Scientist: The target is a Phenylobacterium host attachment protein: MDTQDHTWIVVADGGKARVFEERERHGDLKELPAWREAHGGEDLSHAHRHAAHSGAGTPKQAAEAEFLQDLAKAIDAAARKKAFDKLVLMAPPKAMGVLRDALKTEAATKLELTDPHDRTHEDARTLKEHLHKLRMPA

The starting design is a 63-residue minibinder: QRSRSRRSRSRLARLRLFFAAAAAANGAEENFEEMRSFLAESGFDVSRDEYNRFLRRFRRRLS

Which site are we discussing?

Colleague: A mostly helical surface, taking in target Pro33 to Asp43, the helix face from Glu66 to Lys81, and Trp8 on a strand. All structures and outcomes here are computed, with no experiment behind them.

Scientist: The starting design, our parent, has no reliable placement, so its contacts are unknown. Does changing alanine 20 to glutamate, glutamate 41 to glutamine and phenylalanine 58 to leucine enhance binding?

Colleague: No, it reduces predicted binding. This candidate has no dependable pose either, so the cause is unclear.

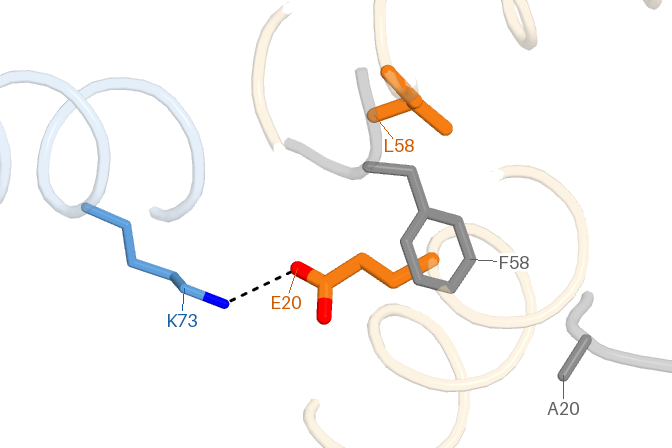
Alanine 20 to glutamate and phenylalanine 58 to leucine near target Lys73, parent overlaid on the candidate's pose, with old side chains gray, new ones orange and target residues blue. Here and below, any dashes link polar atoms that lie close in one sampled model; the text counts only contacts that most of the models share.

Scientist: With arginine 14 to threonine, in the first helix, does the binder hold on more tightly?

Colleague: Seemingly not; its modelled grip loosens. A long cationic side chain goes, but no trustworthy contacts explain the drop.

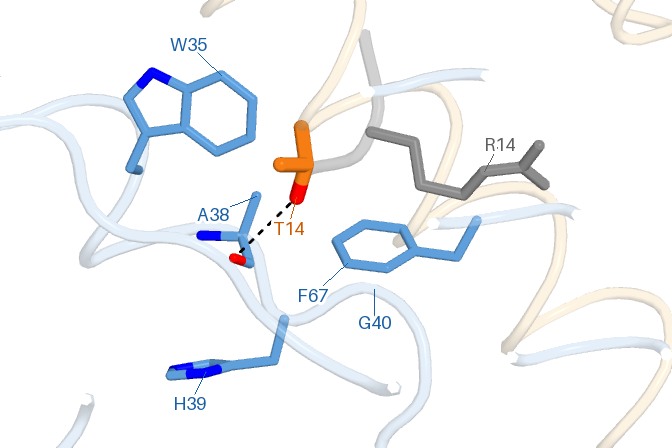
Arginine 14 to threonine near target Trp35, Ala38 and Phe67, parent overlaid on the candidate's pose.

Scientist: Could leucine 17 to asparagine and phenylalanine 18 to tyrosine give a tighter hold?

Colleague: No, a looser hold is predicted. Placement remains uncertain, though making the first helix less hydrophobic may hurt.

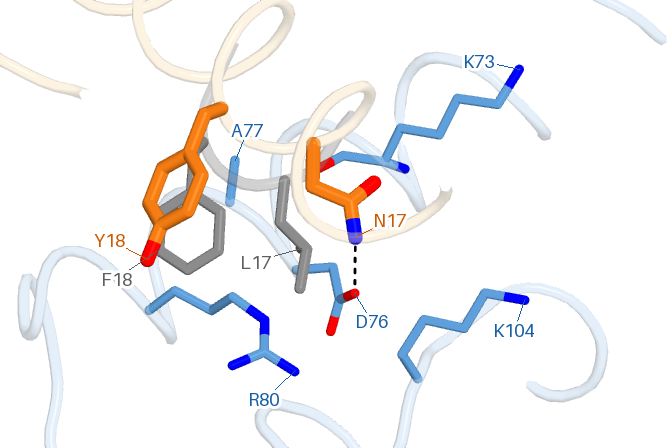
Leucine 17 to asparagine and phenylalanine 18 to tyrosine near target Lys73, Ala77 and Arg80, parent overlaid on the candidate's pose.

Scientist: Is affinity lost or gained with arginine 6 to lysine, leucine 17 to threonine and phenylalanine 38 to serine?

Colleague: It loses predicted affinity, still without a settled pose. Giving up hydrophobic side chains could weaken the fold or the interface.

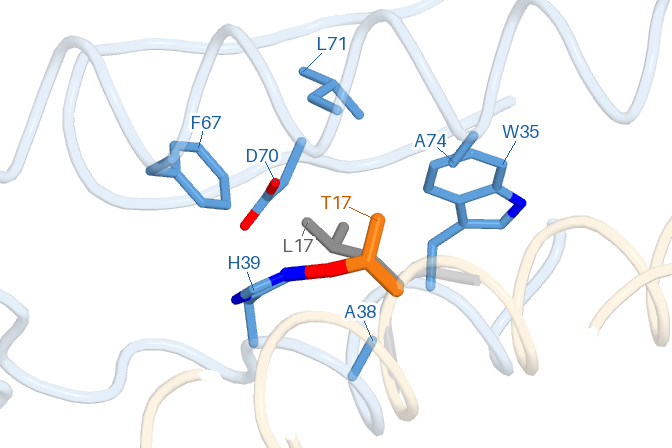
Leucine 17 to threonine near target Trp35, Phe67 and Leu71.

Scientist: I need something at least as good as the parent. Does glutamate 41 to alanine with leucine 62 to methionine clear that bar?

Colleague: Yes, it roughly matches it in the prediction. Placement is no clearer, and the parent stays.

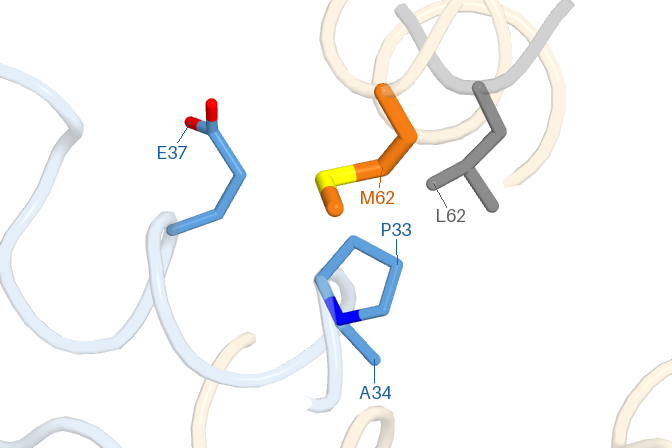
Leucine 62 to methionine near target Pro33, Ala34 and Glu37.

Scientist: Does alanine 20 to leucine enhance binding?

Colleague: No, computed binding drops. Extra bulk may fit poorly there, though the pose is too uncertain to say.

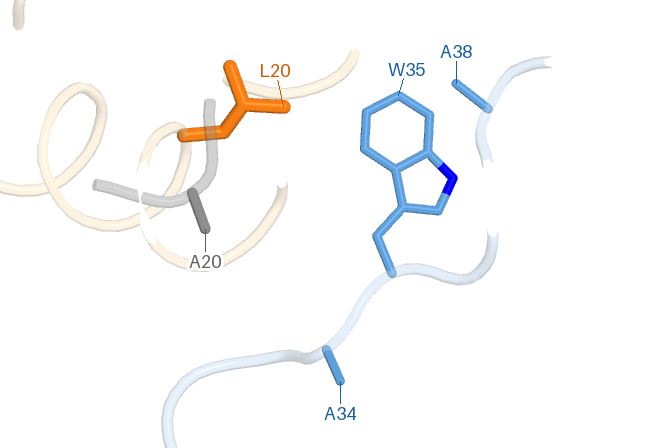
Alanine 20 to leucine near target Ala34, Trp35 and Ala38.

Scientist: Does the arginine 16 to glutamine candidate grip more tightly?

Colleague: Seemingly yes, and the model now places it confidently. Gln16 hydrogen-bonds to the backbone of target Arg36 and rests against Ala38. A shorter, neutral amide probably suits this stretch better than a positive charge. This becomes the parent.

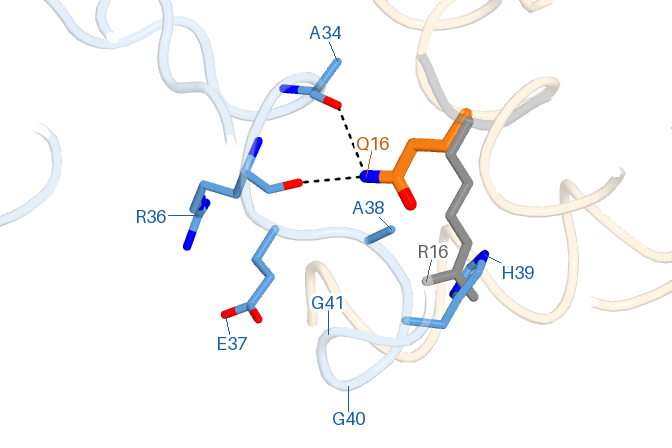
Arginine 16 to glutamine near target Arg36, Glu37 and Ala38.

Scientist: Binder Ala25 touches target Lys81, while Ser42, in the second helix, grazes target Ala77 and Arg80. Could alanine 25 to valine and serine 42 to asparagine tighten the hold?

Colleague: Yes, a tighter hold is predicted, and both carry forward. Val25 reaches target Ala78 as well as Lys81, while Asn42 only brushes Ala77. Binder Arg14 loses its salt bridge to target Asp70, but also escapes the like charge of Lys73. Fuller packing by valine may help, though neither edit is isolated.

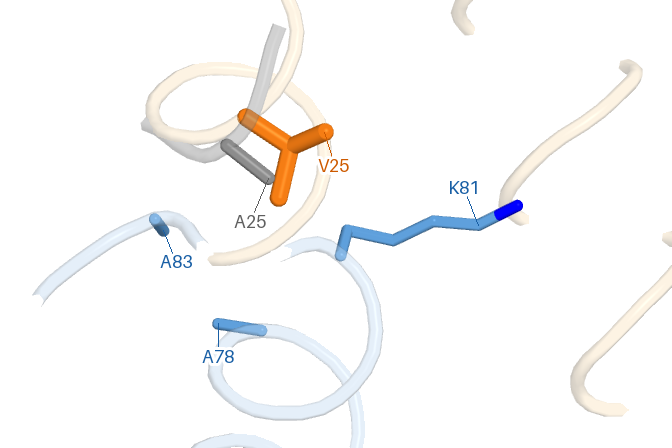
Alanine 25 to valine near target Ala78, Lys81 and Ala83.

Scientist: Binder Gln16 meets target Ala38, Glu41 pairs with target Lys81, and Arg57 skims target Glu37. Do glutamine 16 to glutamate, glutamate 41 to leucine and arginine 57 to glutamate lose or gain affinity?

Colleague: They lose much predicted affinity, and the pose becomes unreliable. Plausibly the new acids repel target Glu37, while leucine cannot keep the salt bridge.

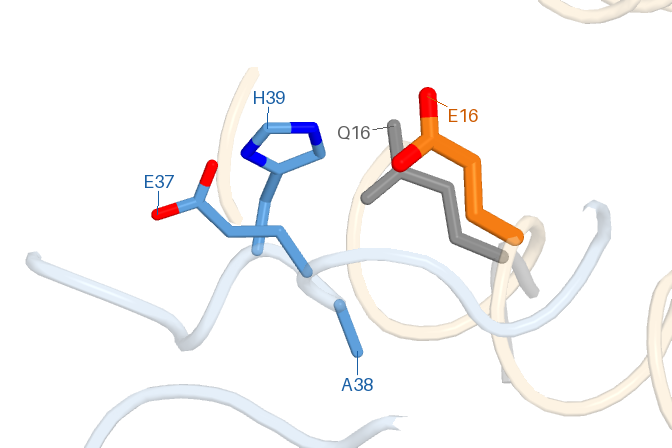
Glutamine 16 to glutamate near target Glu37, Ala38 and His39.

Scientist: Next come phenylalanine 18 to isoleucine, alanine 20 to methionine, valine 25 to threonine and phenylalanine 58 to tyrosine. On the target, Phe18 covers Lys73, Ala74 and Ala77; Ala20 meets Ala34 and Trp35; Val25 meets Ala78 and Lys81; and Phe58 meets Pro33 and Ala34. Does this at least equal the parent?

Colleague: No, it is predicted to fall far short, with no firm placement. Methionine may crowd position 20, and threonine makes a packing position polar, but the blame cannot be divided.

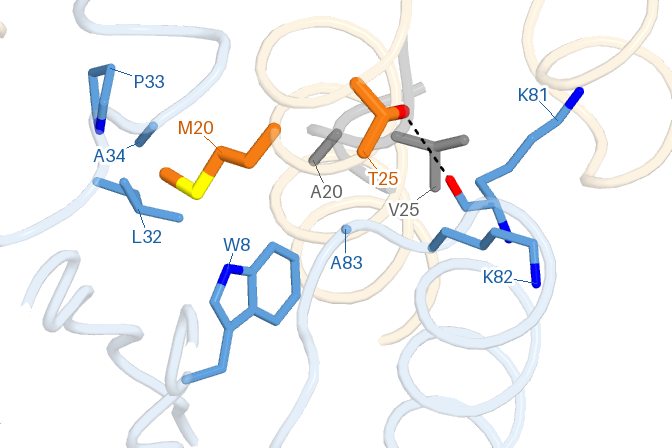
Valine 25 to threonine and alanine 20 to methionine near target Trp8, Ala34 and Lys81.

Scientist: Binder Leu17 nestles among target Trp35, Ala38, Phe67, Asp70 and Leu71. Binder Ala21 faces Trp35 and Ala74, and Arg57 still skims Glu37. Do leucine 17 to glutamine, alanine 21 to aspartate and arginine 57 to lysine enhance binding?

Colleague: No, predicted binding falls sharply and the pose is lost. Burying an amide and a charge in that hydrophobic patch is probably costly, since both must shed water.

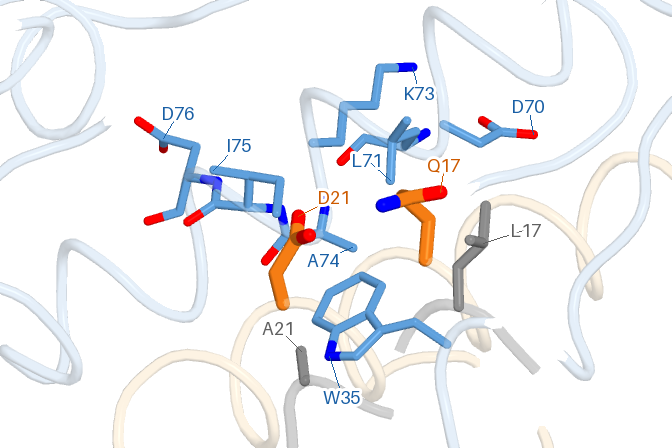
Leucine 17 to glutamine and alanine 21 to aspartate near target Trp35, Leu71 and Ala74, candidate overlaid on the parent's pose.

Scientist: Binder Arg6 and Ala13 make no lasting target contact. With arginine 6 to proline and alanine 13 to arginine, is the grip tighter?

Colleague: Seemingly not; its modelled grip stays similar. Pro6 touches target His46, while Arg13 lies against Glu66 and Phe67 and forms salt bridges with Glu66 and Asp70. Proline's tendency to disrupt helices might offset those gains. The parent stays.

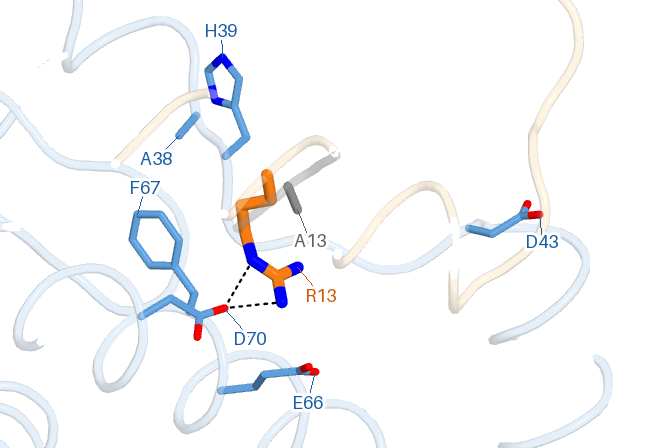
Alanine 13 to arginine near target Glu66, Phe67 and Asp70.

Scientist: Could arginine 9 to glutamate, phenylalanine 18 to alanine, alanine 21 to leucine and arginine 57 to aspartate tighten the hold? The arginines graze target Asp43 and Glu37, respectively, while Phe18 and Ala21 both touch target Ala74.

Colleague: No, a much looser hold is expected, without a credible pose. Acids would face acids, position 18 would lose packing, and leucine may overfill the space beside target Trp35. Any could contribute.

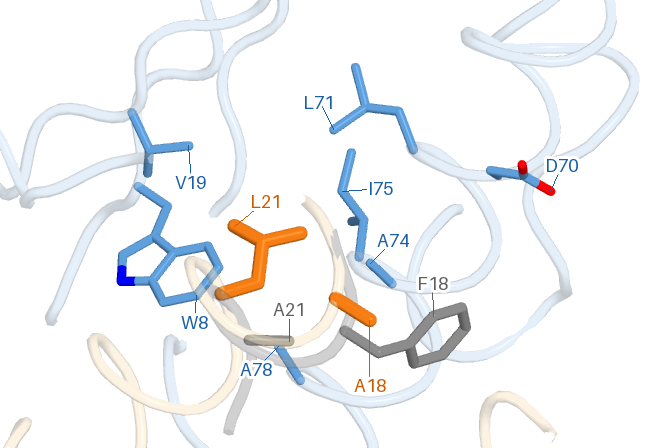
Alanine 21 to leucine and phenylalanine 18 to alanine near target Trp8, Leu71 and Ala74.

Scientist: Binder Arg14 leans on target Asp70. Does arginine 14 to glutamate lose or gain affinity?

Colleague: It loses heavily in predicted affinity, and placement becomes uncertain. Repulsion from Asp70 is a likely cause. Neutral threonine also fares worse here, suggesting that arginine's reach or charge is useful.

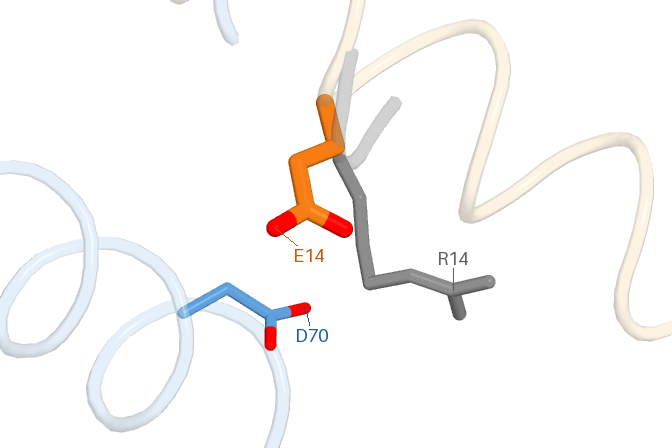
Arginine 14 to glutamate near target Asp70, candidate overlaid on the parent's pose.

Scientist: Consider serine 8 to alanine, valine 25 to alanine and serine 63 to glutamine. Neither serine steadily engages the target, while Val25 meets its Ala78 and Lys81. Is this candidate at least the parent's equal?

Colleague: No, it falls well short in the prediction and has no settled pose. Lost valine packing is the natural suspect, although an earlier parent docks with alanine there, so the other edits may matter.

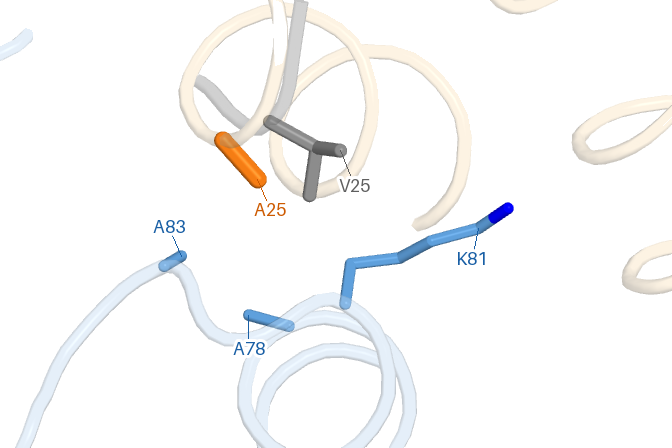
Valine 25 to alanine near target Ala78, Lys81 and Ala83.

Scientist: Binder Gln16 rests on target Ala38, while Glu41 and Arg61 form salt bridges with target Lys81 and Glu37, respectively. Do glutamine 16 to leucine, glutamate 41 to lysine and arginine 61 to glutamine enhance binding?

Colleague: No, computed binding is greatly reduced, and the pose cannot be trusted. Both salt bridges are forfeited, Lys41 would face a like charge, and leucine's side chain cannot hydrogen-bond. These costs may add up.

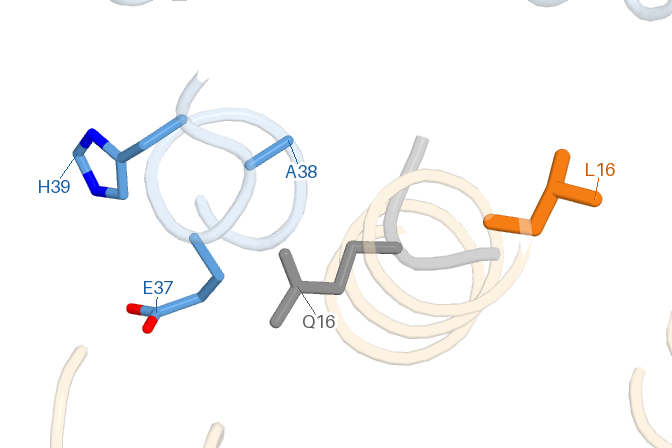
Glutamine 16 to leucine near target Glu37, Ala38 and His39, candidate overlaid on the parent's pose.

Scientist: What about arginine 4 to leucine, alanine 13 to arginine, phenylalanine 18 to methionine and arginine 61 to leucine? Arg4 and Ala13 lack steady partners, Phe18 covers target Lys73, Ala74 and Ala77, and Arg61 pairs with target Glu37. Does it hold more tightly?

Colleague: Seemingly yes, by prediction, making it the new parent. Arg13 again bridges target Glu66 and Asp70 and touches Phe67, which binder Leu17 no longer reaches. Met18 keeps target Ala74 and Ala77, Leu61 trades the salt bridge for packing against Pro33, Ala34 and Glu37, and Leu4 stays free. Charge pairing and nonpolar contact may both help, but no edit earns sole credit.

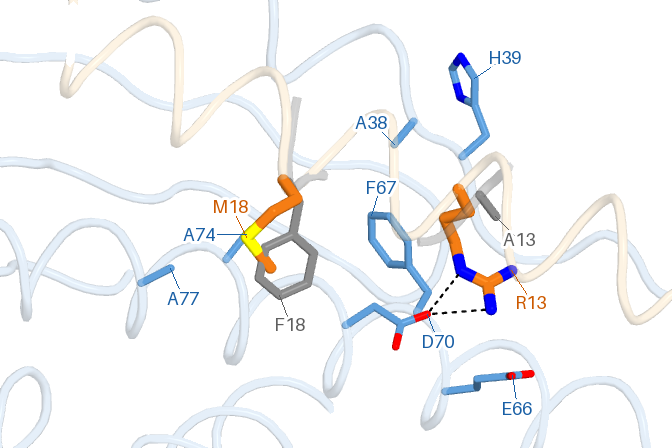
Phenylalanine 18 to methionine and alanine 13 to arginine near target Glu66, Asp70, Ala74 and Ala77.

Scientist: With Arg13 on those target acids, Gln16 on target Ala38 and Met18 on target Ala74 and Ala77, could arginine 13 to alanine, glutamine 16 to arginine and methionine 18 to phenylalanine tighten the hold?

Colleague: No, the modelled hold is far looser and placement is doubtful. An earlier parent docks with Ala13 and Phe18, so I suspect Arg16 most, alongside the lost salt bridges.

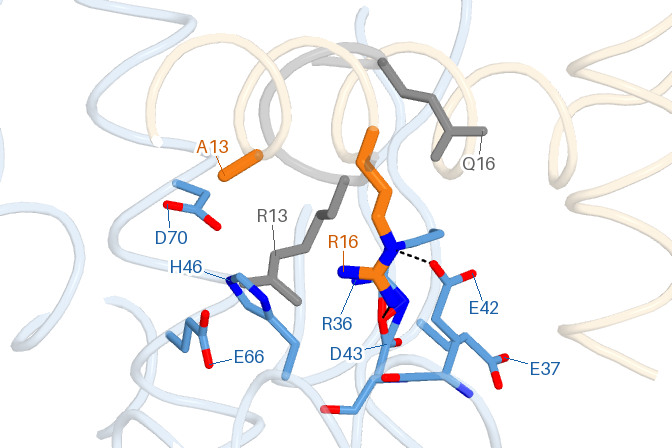
Glutamine 16 to arginine and arginine 13 to alanine near target Arg36, Glu37, Glu66 and Asp70.

Scientist: Binder Ala23 and Asn31 have no regular target partners, and Phe58, in the third helix, touches target Ala34. Do alanine 23 to valine, asparagine 31 to threonine and phenylalanine 58 to tyrosine lose or gain affinity?

Colleague: They gain a great deal of predicted affinity and are kept. Tyr58 still touches target Ala34, while Val23 and Thr31 stay off the interface. The contacts don't explain the gain; perhaps the binder's own fold is steadier.

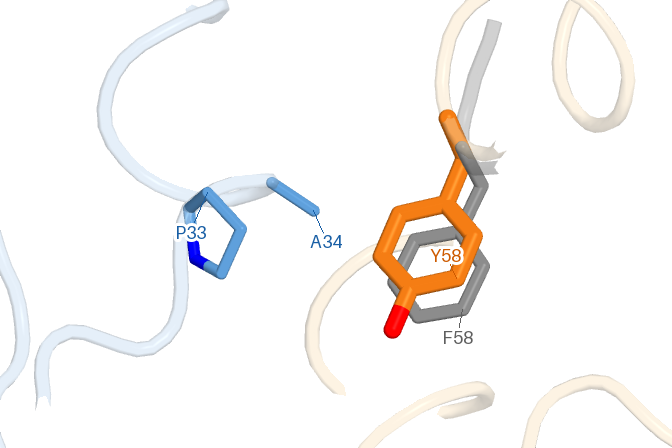
Phenylalanine 58 to tyrosine near target Pro33 and Ala34.

Scientist: Which design is best overall?

Colleague: That last candidate, with a confident interface and predicted binding far better than the start: QRSLSRRSRSRLRRLQLMFAAAVAVNGAEETFEEMRSFLAENGFDVSRDEYNRFLRRYRRLLS

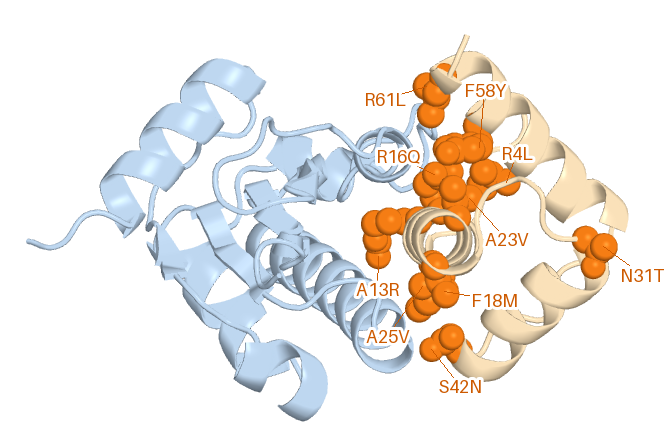
The whole final complex, target pale blue and binder pale orange, with side chains that differ from the start as orange spheres.

Scientist: So what does this target want from a binder?

Colleague: The predictions favor a first helix with a hydrophobic face. Binder Leu17 sits against target Trp35 and Leu71, small alanines at 20 and 21 fit against Trp35, and Ala24 meets Trp8. Binder Met18 and Val25 cover target Ala74, Ala77 and Ala78. Position 16 favors neutral glutamine, which in the final model hydrogen-bonds to target Ala34's backbone.

Around that core, the models favor complementary charges: binder Arg9 by target Asp43, Arg13 and Arg14 by the Glu66 and Asp70 patch, and Glu41 by Lys81. Binder Ser10 and Asn42 hydrogen-bond to target Glu66 and Arg80, respectively. Binder Phe38 adds packing against target Ala77 and Lys81, and Tyr58 and Leu61 cover the Pro33 to Glu37 stretch.

The predictions argue against glutamate at binder position 14, arginine at 16 and bulk at 20. Less firmly, since these edits come in groups, they disfavor polar residues at 17, bulk or charge at 21, and like charges facing across the interface.